# Fitting a minibinder to a PqqD family protein

The surface this binder covers on its target, a PqqD family protein, combines an acid-rich loop with a helix that presents leucine and valine side chains. The 67-residue minibinder meets it with its first and third helices.

Target sequence: MSIQFPILNISLSNLSSQVLEETHIGDLWDYPGDNSIFEEYYNNQKYVDQSGHIFKIIGKRKSNFINSIIHFNKKELIFEDCGETISFSVLKDFLINRYNSLDDNLAKSVLIRLTKQSKNIKDLIG

Starting binder: GAYEEIERLKNELRSLLKGGIVAENAPQLIARGRQVVAENRSDPALRQAAFQLKRAVKAYVVFLEMQ

Backbone model:
Amino acid sequence: MSIQFPILNISLSNLSSQVLEETHIGDLWDYPGDNSIFEEYYNNQKYVDQSGHIFKIIGKRKSNFINSIIHFNKKELIFEDCGETISFSVLKDFLINRYNSLDDNLAKSVLIRLTKQSKNIKDLIG
Amino acid sequence: GAYEEIERLKNELRSLLKGGIVAENAPQLIARGRQVVAENRSDPALRQAAFQLKRAVKAYVVFLEMQ
Repeated sequence: MSIQFPILNISLSNLSSQVLEETHIGDLWDYPGDNSIFEEYYNNQKYVDQSGHIFKIIGKRKSNFINSIIHFNKKELIFEDCGETISFSVLKDFLINRYNSLDDNLAKSVLIRLTKQSKNIKDLIG
Repeated sequence: GAYEEIERLKNELRSLLKGGIVAENAPQLIARGRQVVAENRSDPALRQAAFQLKRAVKAYVVFLEMQ
């Protein structure tokens, strides 16, 4: 399984502006240490990669020796390949709807415009 | 180092956007942000931070276009 990072959360429909950065994952160790935040915003959630392939976080596990050293003994995310893809138009509509739920009007307007300007899945993810 | 500069630029651009501020030095900030992204996007230790800076730059550019 070869995940093309960064990947974007497609499970969370309601967002506050404070969690927008948390919708992206840049590698297997890119998640907060607080377990309640991990369980609420990461575990069992679906993500789309740069090619439109869908994966689900199903847990965390110890990394091998070298990666444990590089990542300071932080556990790596375990992904399940969902065997599905998302189209550009479906992902675009999802993001517009997600951003319309924001209560920060300036951020909402900027993100919706950026999404409408996007031409492919890589642009949508950002 | 490079990480600290990436984070500083990202936070500055995000603060300007949050305040709805058209910075007098906006062209210079955008150019510097793009340069720092280009310099660091291939480094495994810095590429996620560079990605978040790239997003902050793109968002601020869109904000300016809306003015």

All structures and binding effects here are inferred by computation, not observed in experiments. Each round makes a mutation in the parent sequence, the best binder so far, which is replaced only when the predicted effect is positive.

## Round 1: Arg55→Lys

In the binder's third helix, Arg55 rests against target His24 and hydrogen-bonds to the backbone of target Ile125. Can Arg55→Lys, which keeps the charge, do the same job?

The predicted effect is negative, and the variant has no reliable placement on the target. Lysine probably cannot reproduce the packing and hydrogen bonding of arginine's flat guanidinium group.

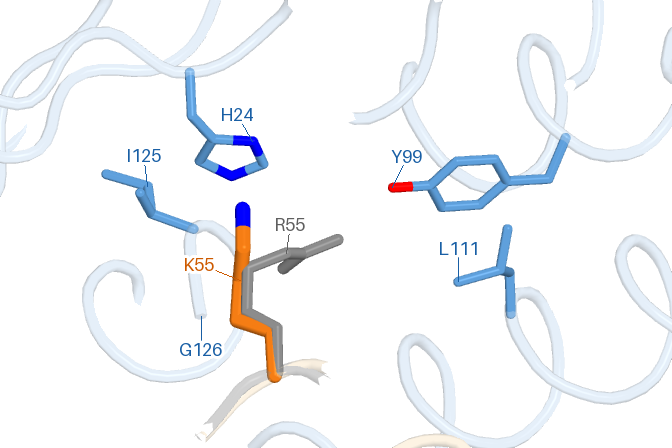
Arg55→Lys overlaid on the parent pose, with the old side chain gray, the new one orange, and target residues, including His24 and Ile125, blue. Throughout, dashed lines are the polar contacts of just the one model drawn; the description keeps to bonds found in a majority of the models.

## Round 2: Phe51→Gly

One helical turn away, binder Phe51 lies against target Pro6, His24 and Gly126. What happens when Phe51→Gly removes its ring?

The mutation has a strongly negative predicted effect, leaving the binding arrangement uncertain. Lost packing is a likely cause, and glycine may also loosen the helix.

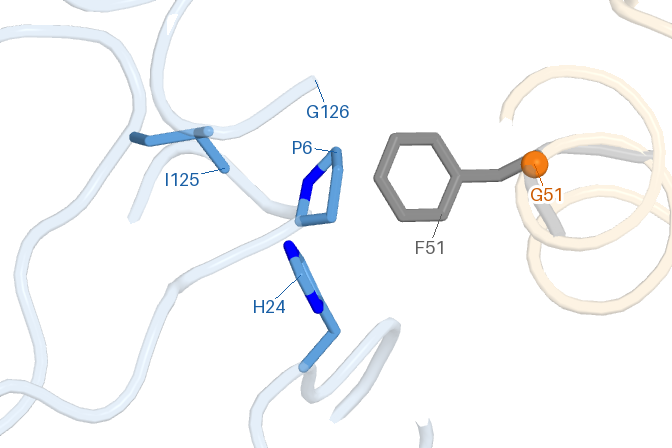
Phe51→Gly overlaid on the parent pose, near target Pro6, His24 and Gly126.

## Round 3: Lys10→Ile

Lys10, in the binder's first helix, forms a salt bridge with target Glu21. How does the hydrophobic replacement Lys10→Ile fare?

The prediction is strongly negative, and new contacts cannot be assigned. Isoleucine cannot pair with a carboxylate, which suggests that the salt bridge matters.

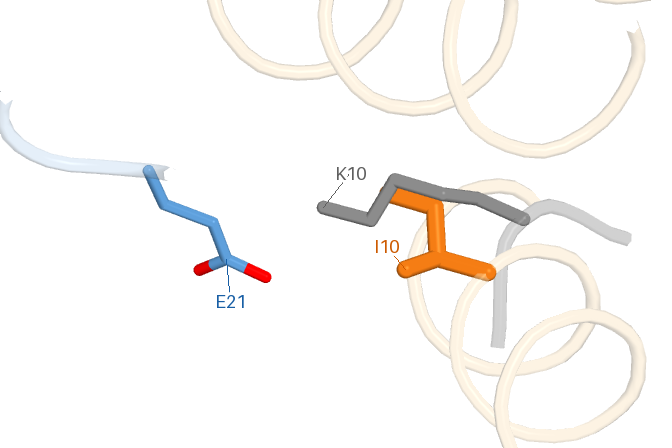
Lys10→Ile beside target Glu21.

## Round 4: Arg55→Asn

Arg55→Asn offers a small amide where arginine meets target His24 and the Ile125 backbone. Is a neutral hydrogen-bond donor enough?

Here the predicted effect is large and negative, with no dependable model of the complex. Asparagine gives up the charge and is probably too short to reach that backbone.

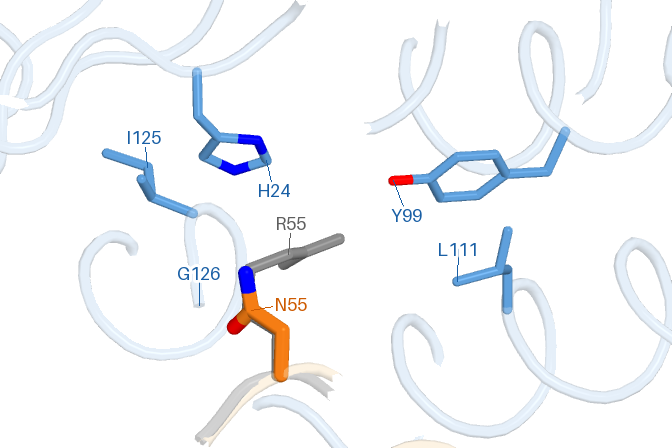
Arg55→Asn superimposed on the parent pose, near target His24 and Ile125.

## Round 5: Met66→Gln

At the end of the binder's third helix, Met66 touches target Ser109, Val110 and Arg113. What follows from Met66→Gln, similar in size but polar?

A negative effect is predicted, and glutamine's position is uncertain. Its amide probably suits the nonpolar target Val110 less well than methionine does.

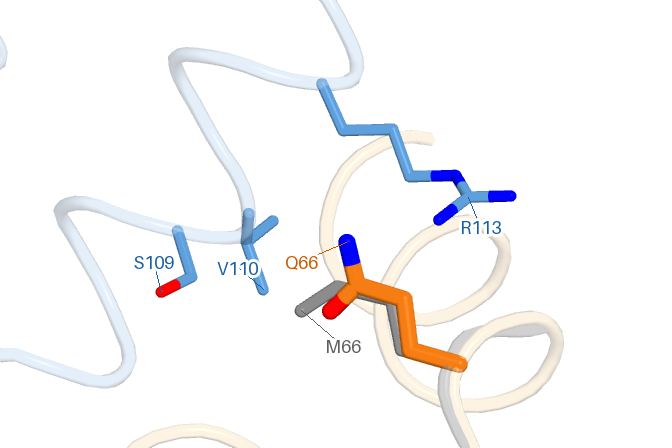
Met66→Gln overlaid on the parent pose, near target Ser109, Val110 and Arg113.

## Round 6: Phe63→Ile

Binder Phe63, also in the third helix, leans on target Leu106. Does Phe63→Ile, exchanging one hydrophobic residue for another, make a difference?

Its predicted effect is strongly negative, and no convincing complex emerges. Hydrophobicity alone seems insufficient, perhaps because isoleucine lacks the ring's reach and broad face.

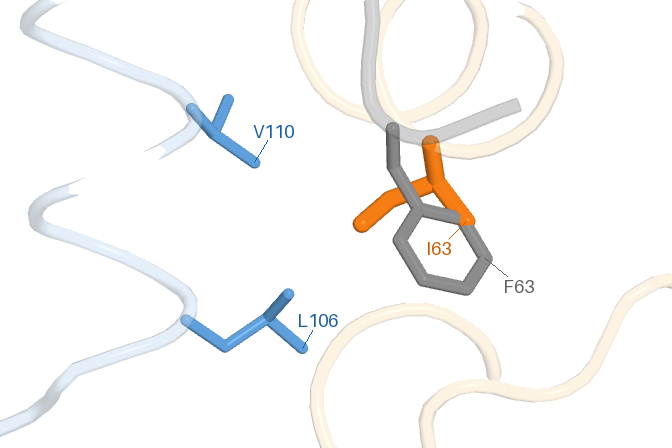
Phe63→Ile beside target Leu106 and Val110.

## Round 7: Val62→Ala

The neighboring binder residue, Val62, nestles among target Val110, Arg113 and Leu114. What does trimming it with Val62→Ala do?

The computed effect is negative. Alanine's contacts are unresolved, but it would probably leave some of this largely nonpolar space unfilled.

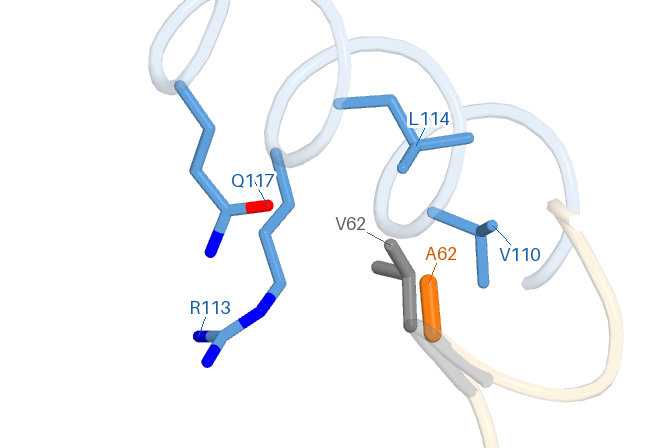
Val62→Ala among target Val110, Arg113 and Leu114.

## Round 8: Arg55→Gln

Arg55→Gln places a longer amide than asparagine at the position touching target His24 and Ile125. How does that compare with arginine?

Against the parent sequence, the predicted effect is strongly negative, and the binder cannot be placed with confidence. Since lysine costs less, positive charge may matter alongside length.

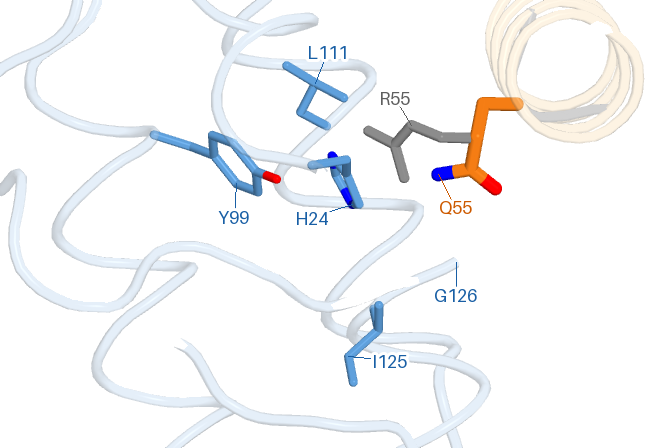
Arg55→Gln laid over the parent pose, near target His24 and Ile125.

## Round 9: Met66→Glu

Binder Met66 contacts target Ser109, Val110 and the positively charged Arg113. Could Met66→Glu take advantage of that charge?

The prediction comes out negative, with no trustworthy structure to show a salt bridge. Together with glutamine's result, this suggests that nonpolar packing is what counts here.

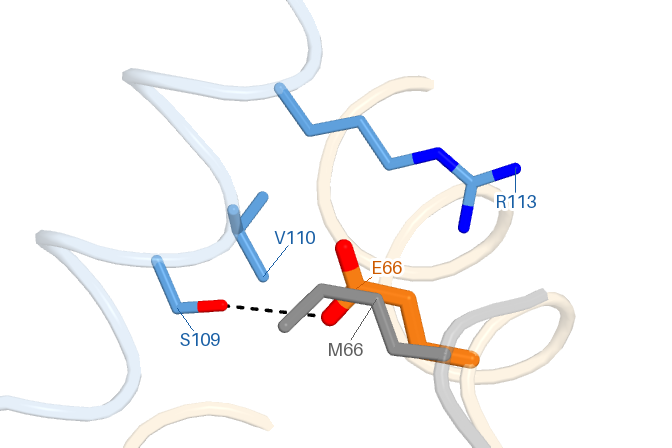
Met66→Glu beside target Ser109, Val110 and Arg113.

## Round 10: Phe51→His

Phe51→His keeps an aromatic ring where the binder meets target Pro6, His24 and Gly126. Does a smaller, more polar ring serve?

The predicted effect is negative, though milder than glycine's. The binding geometry is uncertain, but histidine may preserve part of phenylalanine's packing.

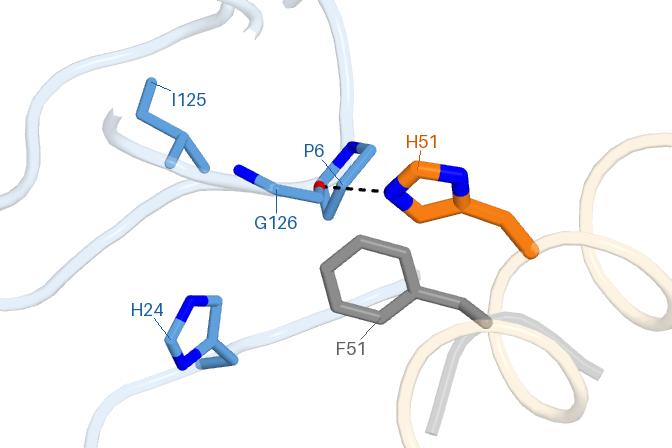
Phe51→His beside target Pro6, His24 and Gly126.

## Round 11: Arg55→Ser

What if Arg55→Ser puts a compact hydroxyl in place of the group that reaches target His24 and Ile125?

A strongly negative effect is predicted, without a well-defined complex. Serine fares like asparagine and glutamine, supporting the inference that this position needs a long, positively charged side chain.

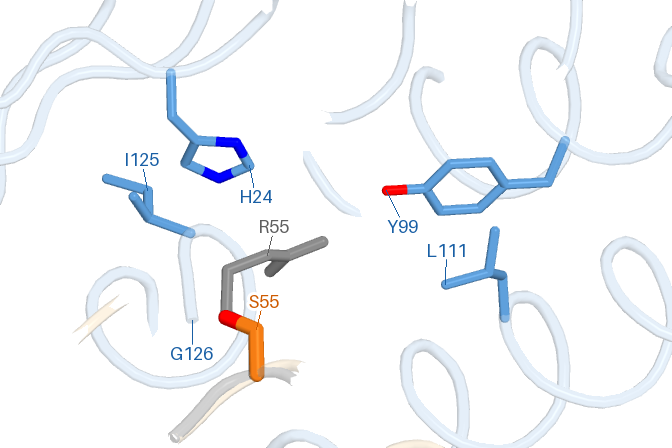
Arg55→Ser overlaid on the parent pose, near target His24 and Ile125.

## Round 12: Ser42→Asp

Ser42 sits in a binder loop and has no consistent contact with the target. Can Ser42→Asp matter from there?

The predicted effect is positive, and Asp42 joins the parent sequence. It makes no lasting target contact either, while binder Gln48 and Lys58 lose their packing against target Gly26 and Leu114, respectively. The contacts do not explain the gain.

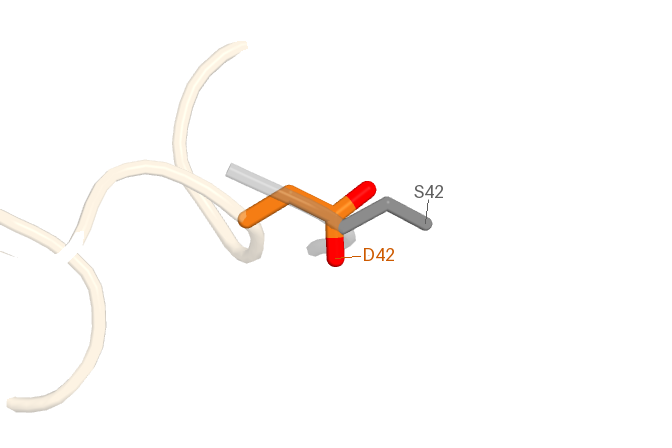
Ser42→Asp, with no target residue near enough to draw.

## Round 13: Arg47→Tyr

In the new parent sequence, Arg47 of the third helix forms a salt bridge with target Asp27. How is the aromatic replacement Arg47→Tyr received?

The computed effect is strongly negative, and tyrosine's contacts cannot be established. Removing a positive charge opposite the target's acidic loop is the likely cost.

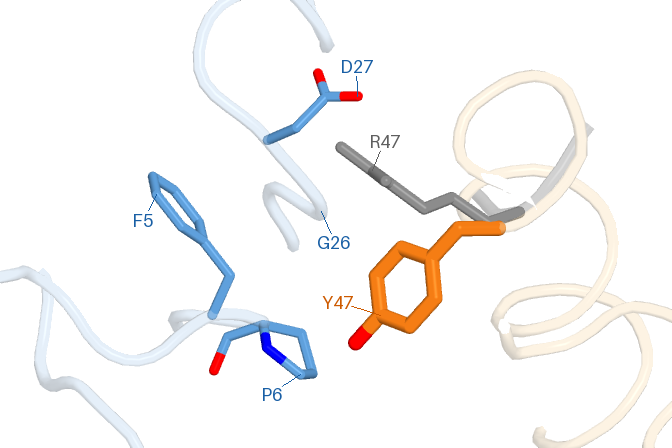
Arg47→Tyr near target Phe5, Pro6, Gly26 and Asp27.

## Round 14: Leu17→His

From the binder's first helix, Leu17 presses against target Leu106 and Val110. What does Leu17→His bring?

It brings a large negative predicted effect and an uncertain placement. A polar ring is probably a poor partner for these hydrocarbon side chains.

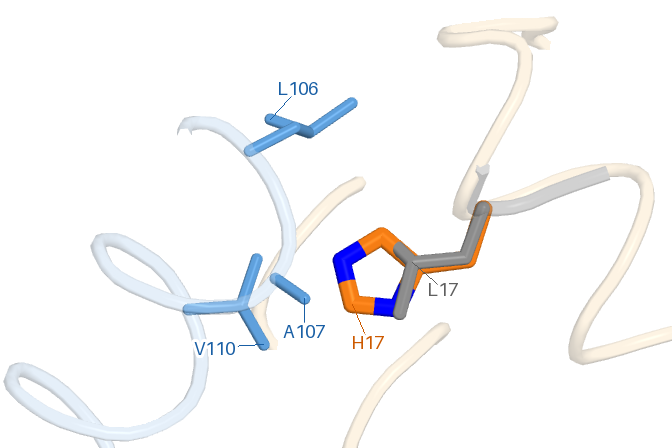
Leu17→His superimposed on the parent pose, near target Leu106, Ala107 and Val110.

## Round 15: Glu65→Met

Glu65, late in the binder's third helix, only grazes target Gln117. What happens when Glu65→Met makes it nonpolar?

The prediction is strongly negative, and no reliable interface emerges. So light a contact hardly explains this, although glutamate can accept hydrogen bonds from glutamine far better than methionine can.

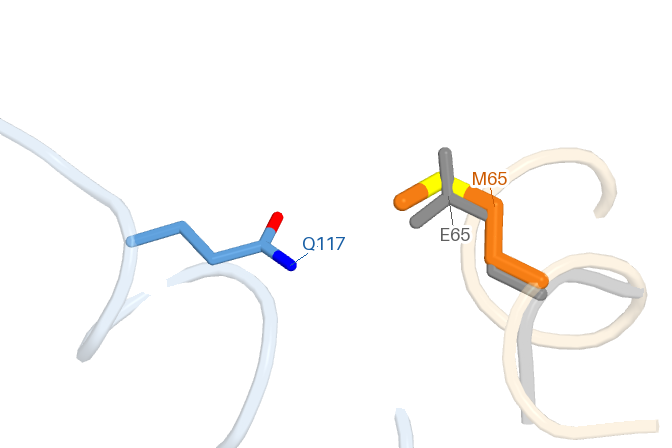
Glu65→Met overlaid on the parent pose, near target Gln117.

## Round 16: Lys54→Gly

Lys54, midway along the binder's third helix, just brushes target Gly126. What comes of removing its side chain with Lys54→Gly?

The mutation has a positive predicted effect and is carried forward alongside Asp42. Gly54 has no persistent target contact, while binder Gln48 regains its packing against target Gly26. The helix may settle differently, but the contacts give no firm explanation.

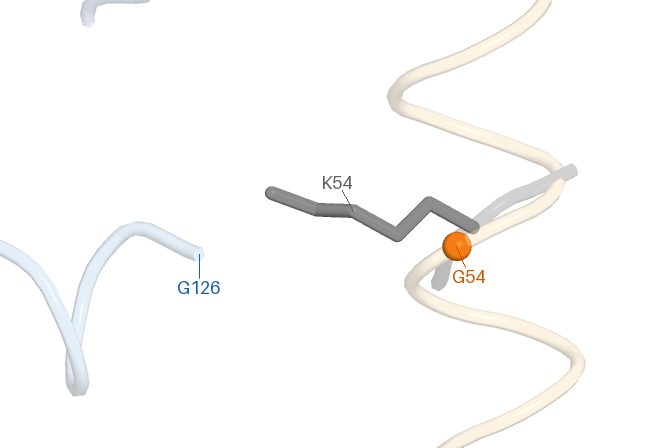
Lys54→Gly beside target Gly126.

## Round 17: Lys58→Tyr

In the current parent sequence, Lys58 of the third helix lies against target Leu114. Would the ring introduced by Lys58→Tyr suit that leucine?

The effect is predicted to be strongly negative. With no credible bound arrangement to inspect, one possibility is that a rigid ring cannot fit where flexible lysine does.

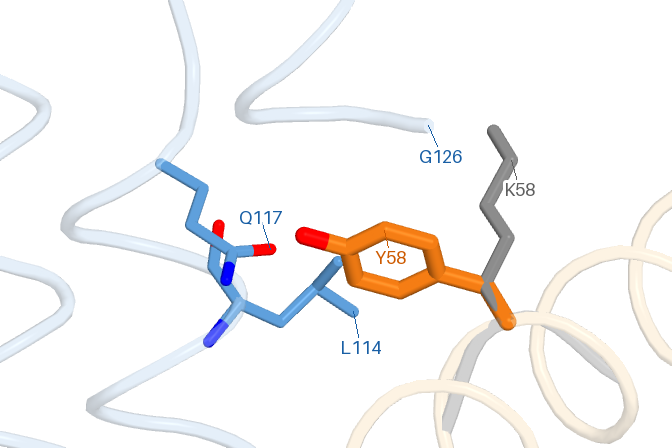
Lys58→Tyr laid over the parent pose, near target Leu114, Gln117 and Gly126.

## Round 18: Gln52→His

Binder Gln52, in the third helix, rests against target Glu21. What does Gln52→His change?

The predicted effect is strongly positive, and His52 enters the parent sequence. It still touches target Glu21, adds packing against target His24 and hydrogen-bonds to target Asp30, while binder Gln48 loses its own hydrogen bond to that aspartate. Binder Pro44 and Phe51 also gain contacts with target Ile70 and Gly26, respectively. Histidine probably suits this polar patch because its ring can pack and hydrogen-bond at once.

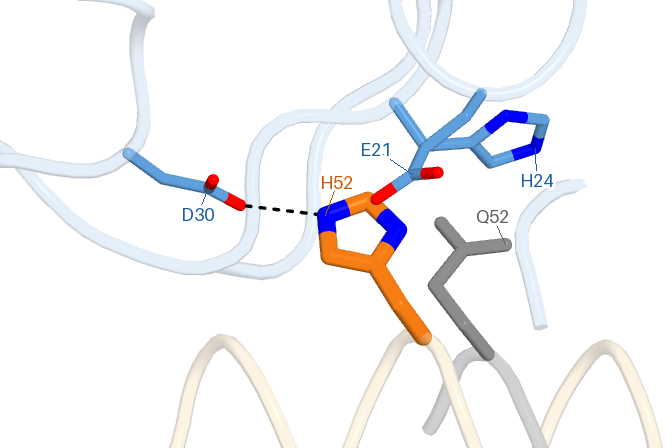
Gln52→His among target Glu21, His24 and Asp30.

## What this target wants from a binder

The best design carries Ser42→Asp + Lys54→Gly + Gln52→His. Its interface is modelled with confidence, and the predicted effect relative to the start is strongly positive.

Final binder: GAYEEIERLKNELRSLLKGGIVAENAPQLIARGRQVVAENRDDPALRQAAFHLGRAVKAYVVFLEMQ

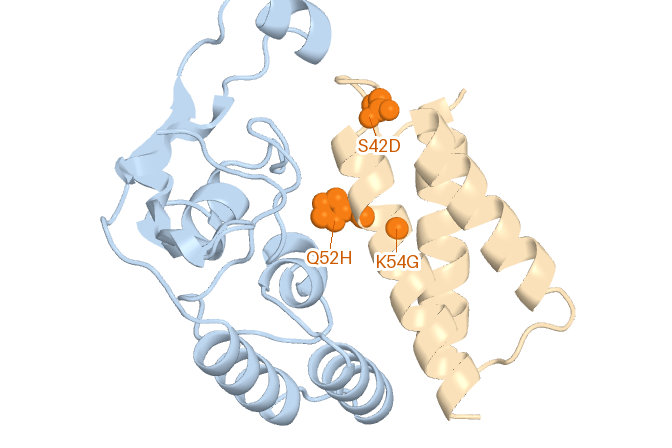
The final complex, with the target pale blue, the binder pale orange and side chains that differ from the start as orange spheres.

Opposite the target's acidic residues, the predictions favor positive charge. Binder Lys10 and Arg14 pair with target Glu21, and binder Arg47 with target Asp27, although Arg14 goes untested. Around target His24, they favor a binder with a large nonpolar ring at 51, a hydrogen-bonding histidine at 52 and arginine at 55, which reaches the backbone of target Ile125.

Along the target helix bearing Leu106, Val110 and Leu114, they favor the close nonpolar fit of binder Leu17, Val62, Phe63 and Met66. Nearby, binder Glu65 ends up hydrogen-bonded to target Gln117. Binder Asp42 and Gly54 are also preferred, for less clear reasons.

The predictions argue against shrinking binder positions 51, 55, 62 or 63, making 17 or 66 polar, removing the charge at 10, 47, 55 or 65, or placing tyrosine at 58.